# Side-chain substitutions in a minibinder for a Paenibacillus protein

The target was a putative zinc ribbon domain-containing protein from Paenibacillus.

Target sequence: MEQEHVRQVQDEPKFCQSCGMPMPTEDLLGTNKEGQKIEDYCVYCYEDGAFKQPDITLQEMSDICTGYLVQEGMDEDVARKLLAEQLPHLKRWRGVASSPSTN

Starting minibinder sequence: SRRRKRRLKRRARKLFRKMRRLAPKNKRLAKFMDYFLWFLERAESDEVLDAIEKALELMEEAARKLPPKEAVEKVARILFFWLKYILRLMQ

Structure prediction before any mutation:
């Protein structure tokens, strides 16, 4: 018998601060160096205290996410506008200059 | 807007009851469905409601056209990707 049989969760939804995807369950949360679940980044982006793709650029992340959104029925122009407006504000990208990467 | 939200909530709950019957042990799906209802309840603009309605239409179509396992997977993918868009519109 689980004590956590709460039917409605009042918690504000959590979204990955690298890729913007929802993280409604613990199995989607990334991990710190100690293996503990964290709320900032998802398991696909962050594990063991580090980004799994540390060299991916903001534009590359946007392109990947656009492809998934289009595959699931979103118009490409809408998806690209969404990601151009959302991703730069996320914690991972917020400190990166809005100018193109020189790397 | 209030009448539109009630209709959308009823449609969403009907679809989500079907999804729970088809995948009763899928806790991830259940939480995604809870997120969708959370946003729908708080939606205040037609733009947000339009996005919610479009996502719901795609999920309803998947449930009608696909075998049960594939329908569950498609609904989960729609929820997973479209919640991002809905979140952005509400900011």
């Amino acid at each position: 018998m689980e004590q956590e049989h709460v039917r409605q969760v009042q918690d504000e939804p959590k979204f990955c601060q690298s890729c913007g995807m929802p993280m409604p369950t613990e199995d989607l949360l990334g991990t710190n160096k100690e293996g503990q679940k964290i709320e900032d980044y998802c398991v696909y982006c962050y594990e063991d205290g580090a980004f799994k793709q540390p060299d991916i650029t903001l534009q590359e992340m946007s392109d990947i996410c656009t492809g998934y959104l289009v595959q699931e029925g979103m118009d490409e122009d809408v998806a690209r506008k969404l990601l151009a407006e959302q991703l730069p504000h996320l914690k991972r990208w917020r400190g990166v200059a809005s100018s193109p990467s020189t790397n | 807007s209030r009448r539109r939200k009630r209709r959308l909530k009823r449609r969403a709950r009907k679809l989500f009851r079907k999804m729970r019957r088809l995948a009763p042990k899928n806790k991830r799906l259940a939480k995604f469905m809870d997120y969708f209802l959370w946003f729908l309840e708080r939606a205040e603009s037609d733009e947000v409601l339009d996005a919610i309605e479009k996502a719901l239409e795609l999920m309803e179509e998947a449930a009608r056209k696909l075998p049960p396992k594939e329908a569950v997977e498609k609904v989960a993918r729609i929820l997973f990707f479209w919640l991002k868009y809905i979140l952005r519109l509400m900011q």

Every structure and outcome here was predicted by a model, and none was measured in an experiment.

## 1. p.Phe81Ala + p.Lys84Met

The first candidate, p.Phe81Ala + p.Lys84Met in the binder's fourth helix, was a better predicted binder than the start. Phe81 had rested against target Met21, Tyr68, Leu69 and Glu72; alanine reached only Glu72. Methionine gave up lysine's hydrogen bond to the target's Cys19 backbone and its contact with Leu69, kept Gly20, Met21, Leu83 and Gln86, and added Leu82.

Such greasy surroundings plausibly suited an uncharged chain, although neither substitution could be credited alone. Both entered the parent sequence, the running best on which each new candidate was built.

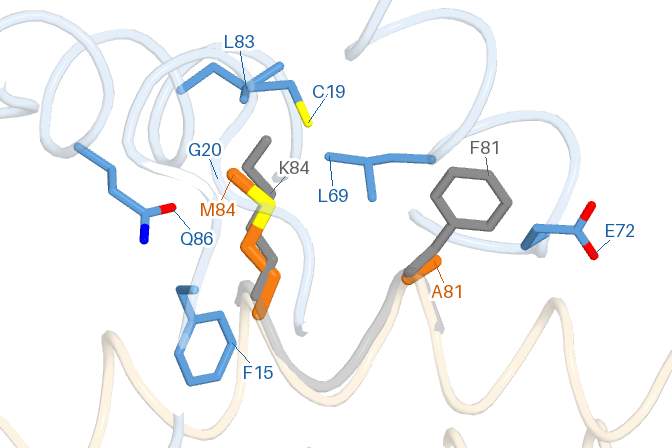
The p.Phe81Ala + p.Lys84Met sites with target Cys19, Leu69, Glu72 and Leu83, showing old side chains in gray, new ones in orange and target residues in blue. These views use one predicted model apiece and draw its polar contacts as dashes; a bond that most other predictions lack is treated as absent in the text.

## 2. p.Leu58Gln

With p.Leu58Gln, in the third helix, computed binding went down sharply. Leucine had only grazed target Glu72 and Gly73, yet with glutamine the binder could not be placed reliably on the target. Those slight contacts hardly explained so large a loss; perhaps leucine helped hold the binder's own helices together. Leu58 stayed.

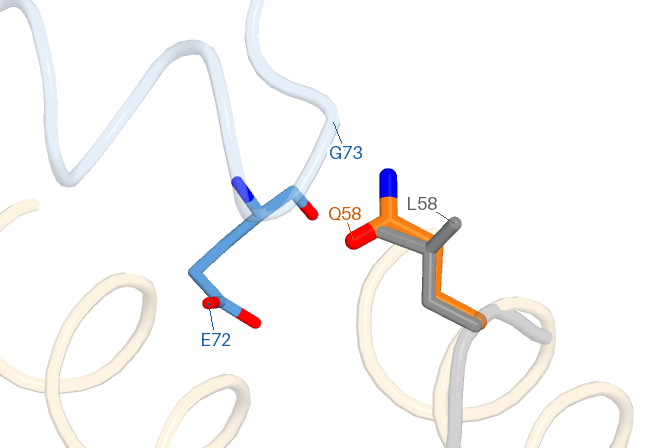
The p.Leu58Gln substitution beside target Glu72 and Gly73.

## 3. p.Lys31Tyr + p.Tyr35Ile

Over in the second helix, p.Lys31Tyr + p.Tyr35Ile was predicted to weaken binding greatly. Lys31 had lain against target Pro24 and Thr25, and Tyr35 against Pro13 and Pro24. Aromatic rings often sit well on prolines, so removing the ring at 35 may have mattered. But the candidate gave no dependable complex to inspect, and the blame could not be divided. Neither substitution was kept.

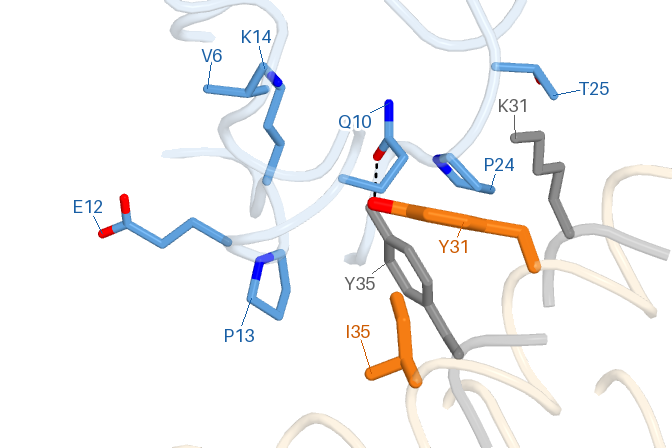
The p.Lys31Tyr + p.Tyr35Ile pair with target Pro13, Lys14, Pro24 and Thr25.

## 4. p.Met84Ile

Back in the fourth helix, p.Met84Ile was expected to hurt. Isoleucine still met target Gly20 and Met21, but lost Leu82, Leu83 and Gln86. Since both side chains are hydrophobic, the likely issue was shape: isoleucine branches near the backbone and lacks methionine's flexible reach. The parent sequence kept Met84.

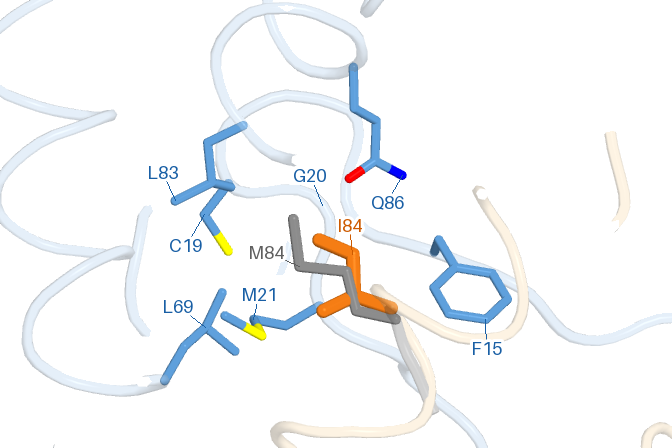
The p.Met84Ile site among target Gly20, Met21, Leu83 and Gln86.

## 5. p.Leu58Asn

The third-helix substitution p.Leu58Asn gave a poorer predicted binder and was set aside. Asparagine brushed target Glu72, where leucine had brushed Gly73 too. Both amides had now fallen short of leucine, which fitted a hydrophobic role within the binder. The contacts did not reveal why asparagine cost less than glutamine.

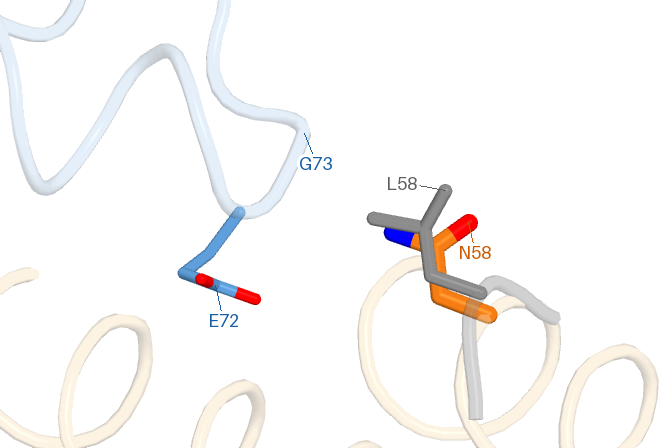
A close-up of p.Leu58Asn with target Glu72 and Gly73.

## 6. p.Tyr85Val

Computed binding stayed about level with p.Tyr85Val in the fourth helix. Tyrosine had covered target Met74, Val78 and Leu82, and valine traded Val78 for Leu69. Meanwhile, binder Met84 reached target Cys65, and binder Leu89 reached target Leu82. This hydrophobic patch apparently accepted a smaller side chain, perhaps because the neighbors compensated. With no advantage in changing, Tyr85 remained.

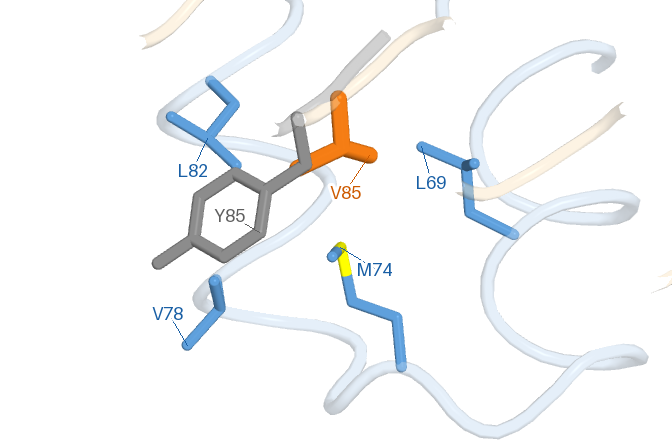
The p.Tyr85Val site with target Leu69, Met74, Val78 and Leu82.

## 7. p.Trp82Gln

One helical turn away, p.Trp82Gln was predicted to weaken binding. Tryptophan had hydrogen-bonded to the backbone of target Glu72 while leaning on Met74. Glutamine merely skimmed Glu72, Gly73 and Met74, and a new contact between binder Ala81 and target Leu69 did not make up the difference. Glutamine can donate a hydrogen bond too, but probably lacked the rigidity and surface needed here. Trp82 was retained.

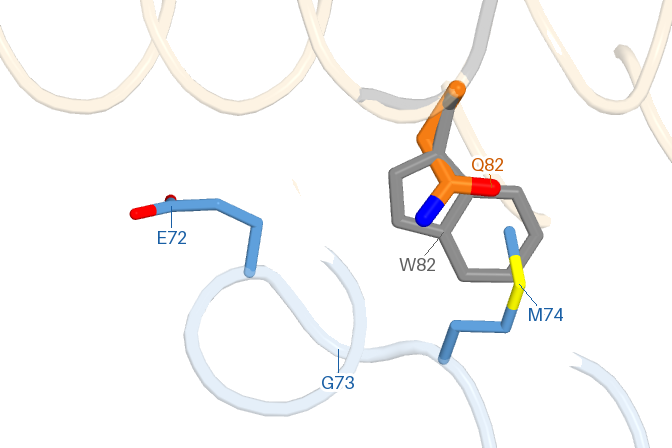
The p.Trp82Gln substitution next to target Glu72, Gly73 and Met74.

## 8. p.Leu87Arg

Near the end of the fourth helix, p.Leu87Arg was expected to help. Leucine and arginine both lay against target Phe15, so the contacts alone did not explain the gain. Arginine may have preserved the packing while presenting a charged tip better suited to water, or to a target that was acidic overall. Arg87 joined the parent sequence.

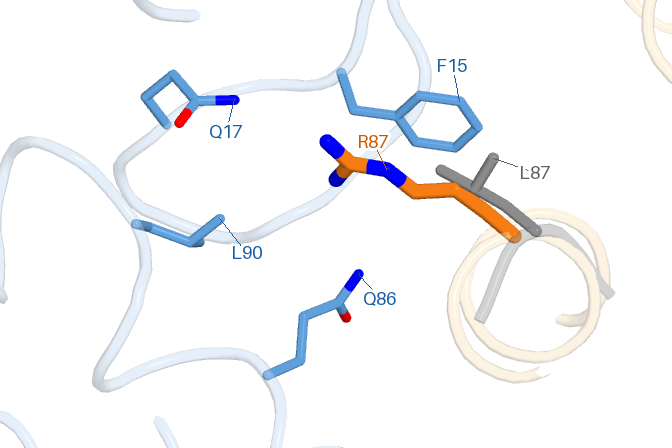
The p.Leu87Arg site with target Phe15, Gln17, Gln86 and Leu90.

## 9. p.Arg88Gln

Next door, p.Arg88Gln made computed binding go up. Both residues touched target Leu82, Glu85 and Gln86, but arginine's salt bridge with Glu85 gave way to a hydrogen bond from glutamine to Gln86. An exposed salt bridge often earns little, because water competes for both charges, and the shorter neutral amide may have fitted more comfortably. Gln88 was carried forward.

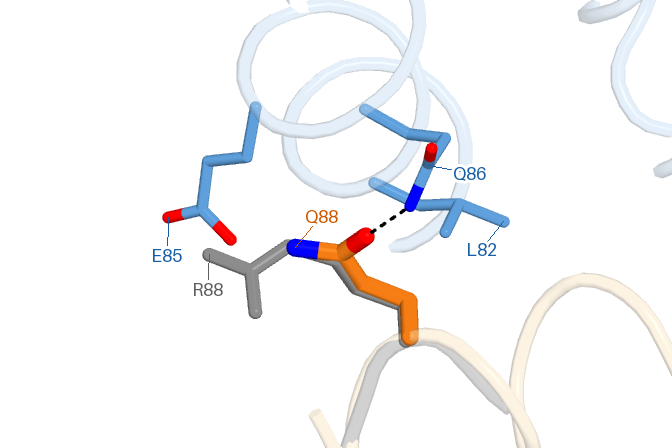
A view of p.Arg88Gln with target Leu82, Glu85 and Gln86.

## 10. p.Ala81Thr + p.Arg87Val

The fourth-helix pair p.Ala81Thr + p.Arg87Val made a much poorer predicted binder. Ala81 had by now been touching target Leu69 and Glu72; threonine touched Tyr68 and Glu72. Valine kept arginine's contact with target Phe15.

Elsewhere, binder Leu83 lost that phenylalanine, and hydrogen bonds disappeared from binder Tyr35 to the target's Met23 backbone and from binder Gln88 to target Gln86. Both new residues were beta-branched, which helices tend to disfavor, so the helix may have shifted. Their effects could not be separated, and both were dropped.

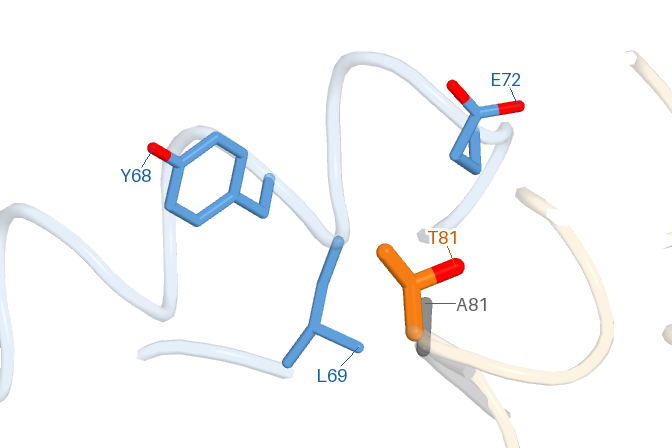
The p.Ala81Thr substitution beside target Tyr68, Leu69 and Glu72.

## 11. p.Trp82Tyr

In the same helix, p.Trp82Tyr was expected to hurt badly. Tyrosine lost the hydrogen bond to the target's Glu72 backbone and made only glancing contact with Glu72, Gly73 and Met74. Binder Trp38 also lost a hydrogen bond to the backbone of target Asp11. Neither an amide nor a smaller aromatic had replaced Trp82, suggesting that the indole's particular geometry mattered. It stayed in place.

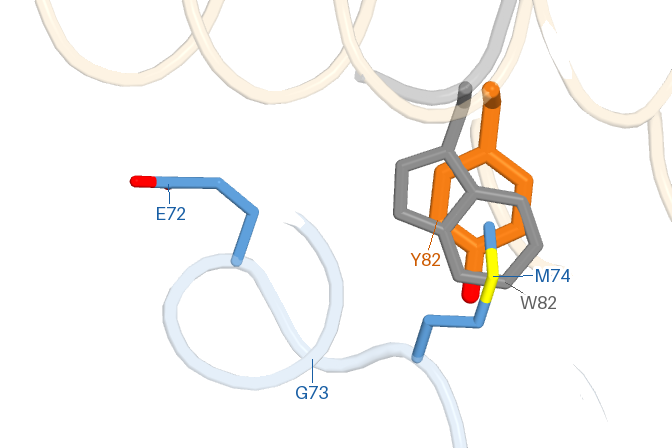
The p.Trp82Tyr site with target Glu72, Gly73 and Met74.

## 12. p.Phe39Tyr

Adding a hydroxyl in the second helix, p.Phe39Tyr, left predicted binding essentially unchanged. Phenylalanine's packing against target Pro13 and Phe15 was exchanged for a hydrogen bond to Glu12. Binder Tyr35 gained target Glu12 but lost Pro22 and its hydrogen bonds to the Lys14 and Met23 backbones, while binder Met84 picked up target Leu82 and Leu83. Gains and losses seemed to cancel, and Phe39 was kept.

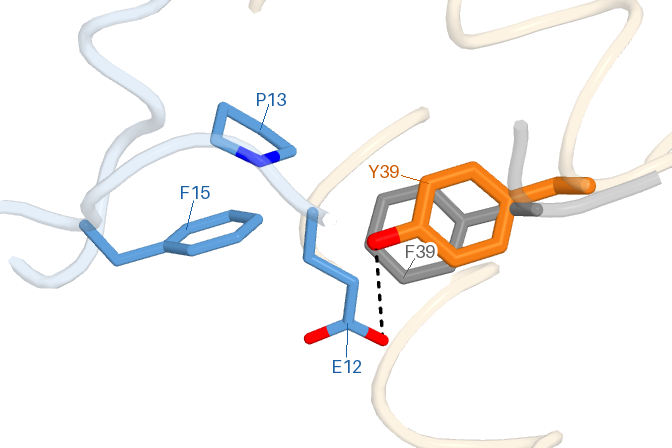
A close-up of p.Phe39Tyr with target Glu12, Pro13 and Phe15.

## 13. p.Arg28Glu + p.Arg42Glu

Computed binding fell steeply with p.Arg28Glu + p.Arg42Glu, two charge reversals in the second helix. Arg28 had formed a salt bridge with target Asp27 and rested on Leu28; glutamate only grazed Thr25 and Leu28. Position 42 had no lasting target contact either way.

Binder Lys31 also let go of target Pro24 and Thr25, and binder Tyr35 lost its bond to the target's Lys14 backbone, though binder Met84 gained target Leu82. Repulsion from Asp27 was a plausible cause, but a contribution from position 42 could not be excluded. Both arginines stayed.

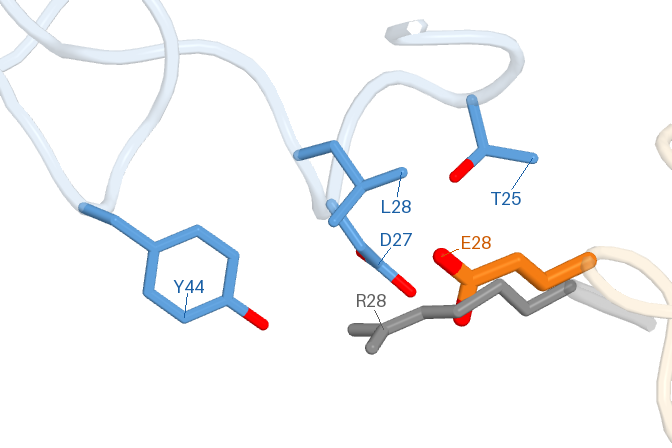
The p.Arg28Glu substitution with target Thr25, Asp27, Leu28 and Tyr44.

## 14. p.Arg87Lys

The fourth-helix substitution p.Arg87Lys was expected neither to help nor to hurt. Lysine lay against target Phe15 just as arginine had. That suggested a preference for a long, positively charged side chain, with no special need for arginine's guanidinium group. The parent sequence held on to Arg87.

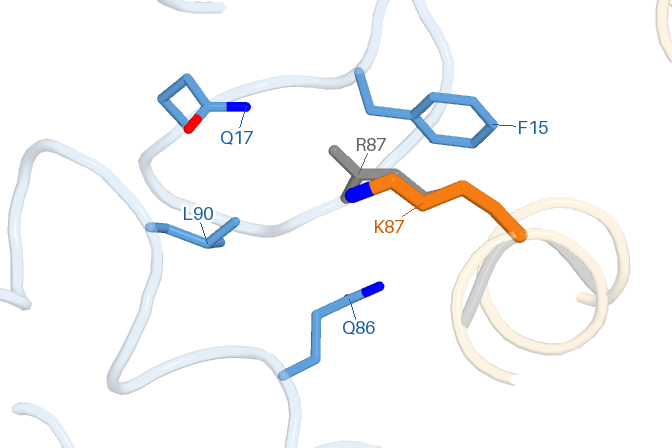
A view of p.Arg87Lys with target Phe15, Gln17, Gln86 and Leu90.

## 15. p.Asp34Thr + p.Tyr35Ile

Together, p.Asp34Thr + p.Tyr35Ile in the second helix were predicted to weaken binding. Neither residue at 34 engaged the target consistently. Isoleucine at 35 kept target Pro13 and Pro24, but lost Pro22, Met23 and tyrosine's hydrogen bonds to the Lys14 and Met23 backbones.

Binder Trp38 and Phe39 also left target Pro13, and Trp38 lost its bond to target Asp11. New contacts from binder Arg77, Trp82 and Met84 to target Tyr68, Gly73 and Leu82, respectively, did not compensate. Losing tyrosine seemed the likelier cause, though it was not tested alone. The pair was discarded.

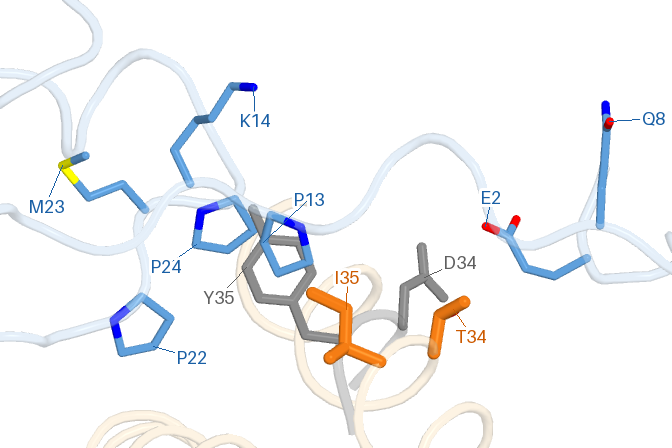
The p.Asp34Thr + p.Tyr35Ile pair with target Pro13, Lys14, Pro22, Met23 and Pro24.

## 16. p.Phe32Tyr

The candidate carrying p.Phe32Tyr, also in the second helix, was a far poorer predicted binder. Both rings sat against target Pro22 and Pro24, so the contacts offered no explanation. One possibility was that the added hydroxyl had too little room, or was buried without a partner. Phe32 remained.

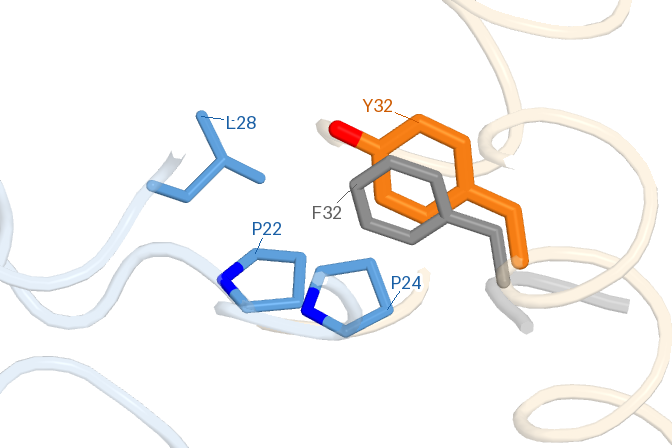
The p.Phe32Tyr site beside target Pro22, Pro24 and Leu28.

## 17. p.Tyr35Trp + p.Lys74Glu

Spanning the second and fourth helices, p.Tyr35Trp + p.Lys74Glu sent computed binding far down. Tryptophan preserved tyrosine's contacts with target Pro13, Pro22, Met23 and Pro24, but not its hydrogen bonds to the target backbone. At binder position 74, a salt bridge with target Glu72 became a close approach of negative charges. Binder Trp38 lost its bond to target Asp11 as well. Either substitution could have been costly, and neither went forward.

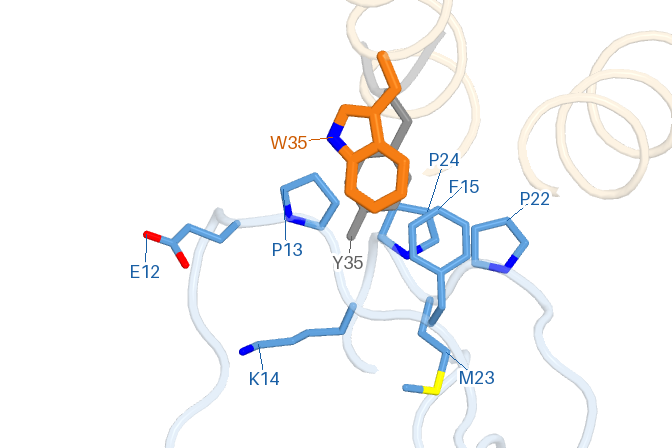
The p.Tyr35Trp substitution among target Pro13, Lys14, Pro22, Met23 and Pro24.

## 18. p.Phe80Thr

In the fourth helix, p.Phe80Thr was predicted to strengthen binding greatly. Threonine touched target Met21 and Pro22, as phenylalanine had, and binder Trp38 actually lost its hydrogen bond to the target's Asp11 backbone. The contacts therefore did not account for the gain. Perhaps the bulky ring had crowded the interface, and a smaller residue let the surfaces settle. Thr80 became part of the parent sequence.

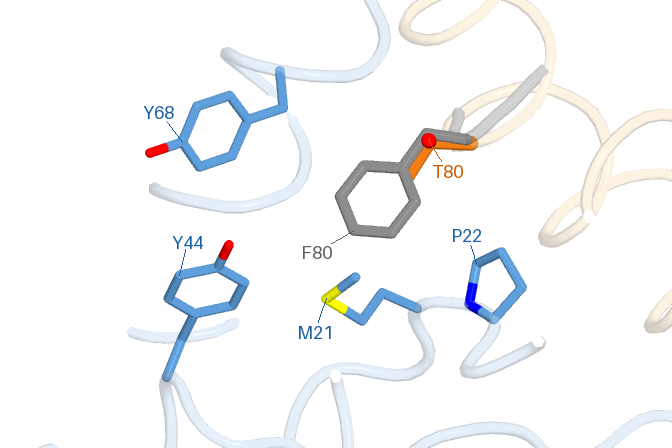
A close-up of p.Phe80Thr with target Met21, Pro22, Tyr44 and Tyr68.

## 19. p.Trp38Tyr

With p.Trp38Tyr in the second helix, computed binding hardly moved. Tryptophan had covered target Glu12 and Pro13, whereas tyrosine kept only Pro13. An aromatic ring against that proline appeared to be enough, with the Glu12 contact adding little. Trp38 was left in place.

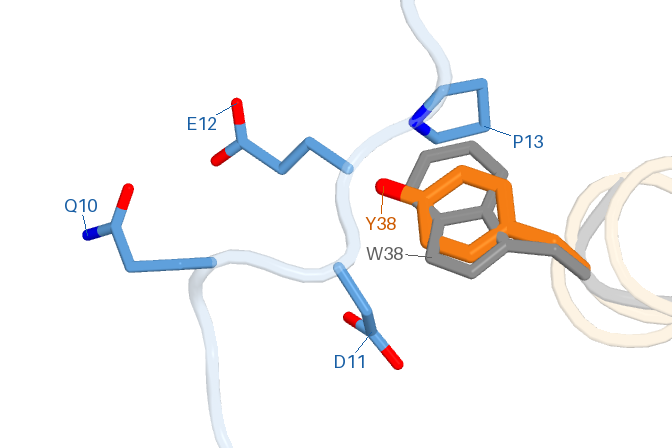
The p.Trp38Tyr site with target Gln10, Asp11, Glu12 and Pro13.

## The resulting design

The best overall was candidate 18, a far better predicted binder than the start, with a confidently modelled interface. It carried p.Phe80Thr + p.Phe81Ala + p.Lys84Met + p.Leu87Arg + p.Arg88Gln, all in the fourth helix.

Final sequence: SRRRKRRLKRRARKLFRKMRRLAPKNKRLAKFMDYFLWFLERAESDEVLDAIEKALELMEEAARKLPPKEAVEKVARILTAWLMYIRQLMQ

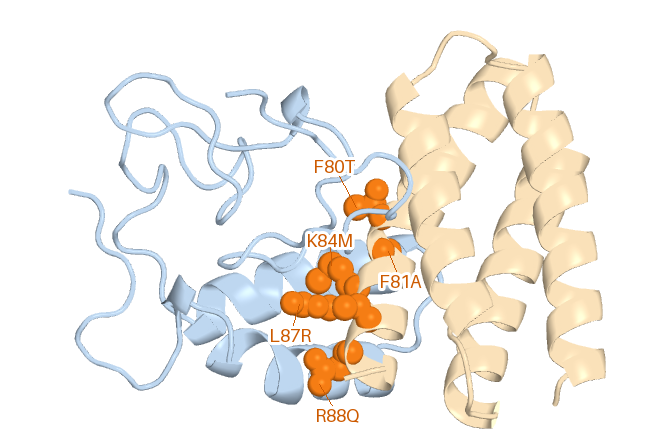
The whole final complex, with the target in pale blue, the binder in pale orange and side chains that differ from the start as orange spheres.

## What this target wanted from a binder

The predictions favored an interface carried by two helices. On the second, binder Phe32, Tyr35, Trp38 and Phe39 laid aromatic rings over target Pro13, Phe15, Pro22 and Pro24, with Tyr35 also hydrogen-bonding to the target backbone. Tyrosine was tolerated at 38 and 39. Positive charges met the target's acids: binder Arg28 paired with Asp27, and fourth-helix Lys74 and Arg77 with Glu72.

Along the rest of the fourth helix, the predictions favored a compact threonine at 80, tryptophan at 82, and alanine at 81 together with a long, flexible methionine at 84. Position 85 accepted tyrosine or valine against the hydrophobic patch around target Met74. Binder position 87 did best with arginine or lysine beside target Phe15, and 88 with a neutral glutamine bonded to target Gln86.

The predictions argued against polar amides at binder position 58, tyrosine at 32, glutamine or tyrosine at 82, and isoleucine at 84. On the weaker evidence of paired substitutions, they also discouraged replacing Tyr35, putting beta-branched residues at 81 and 87, and placing negative charges opposite target Asp27 or Glu72.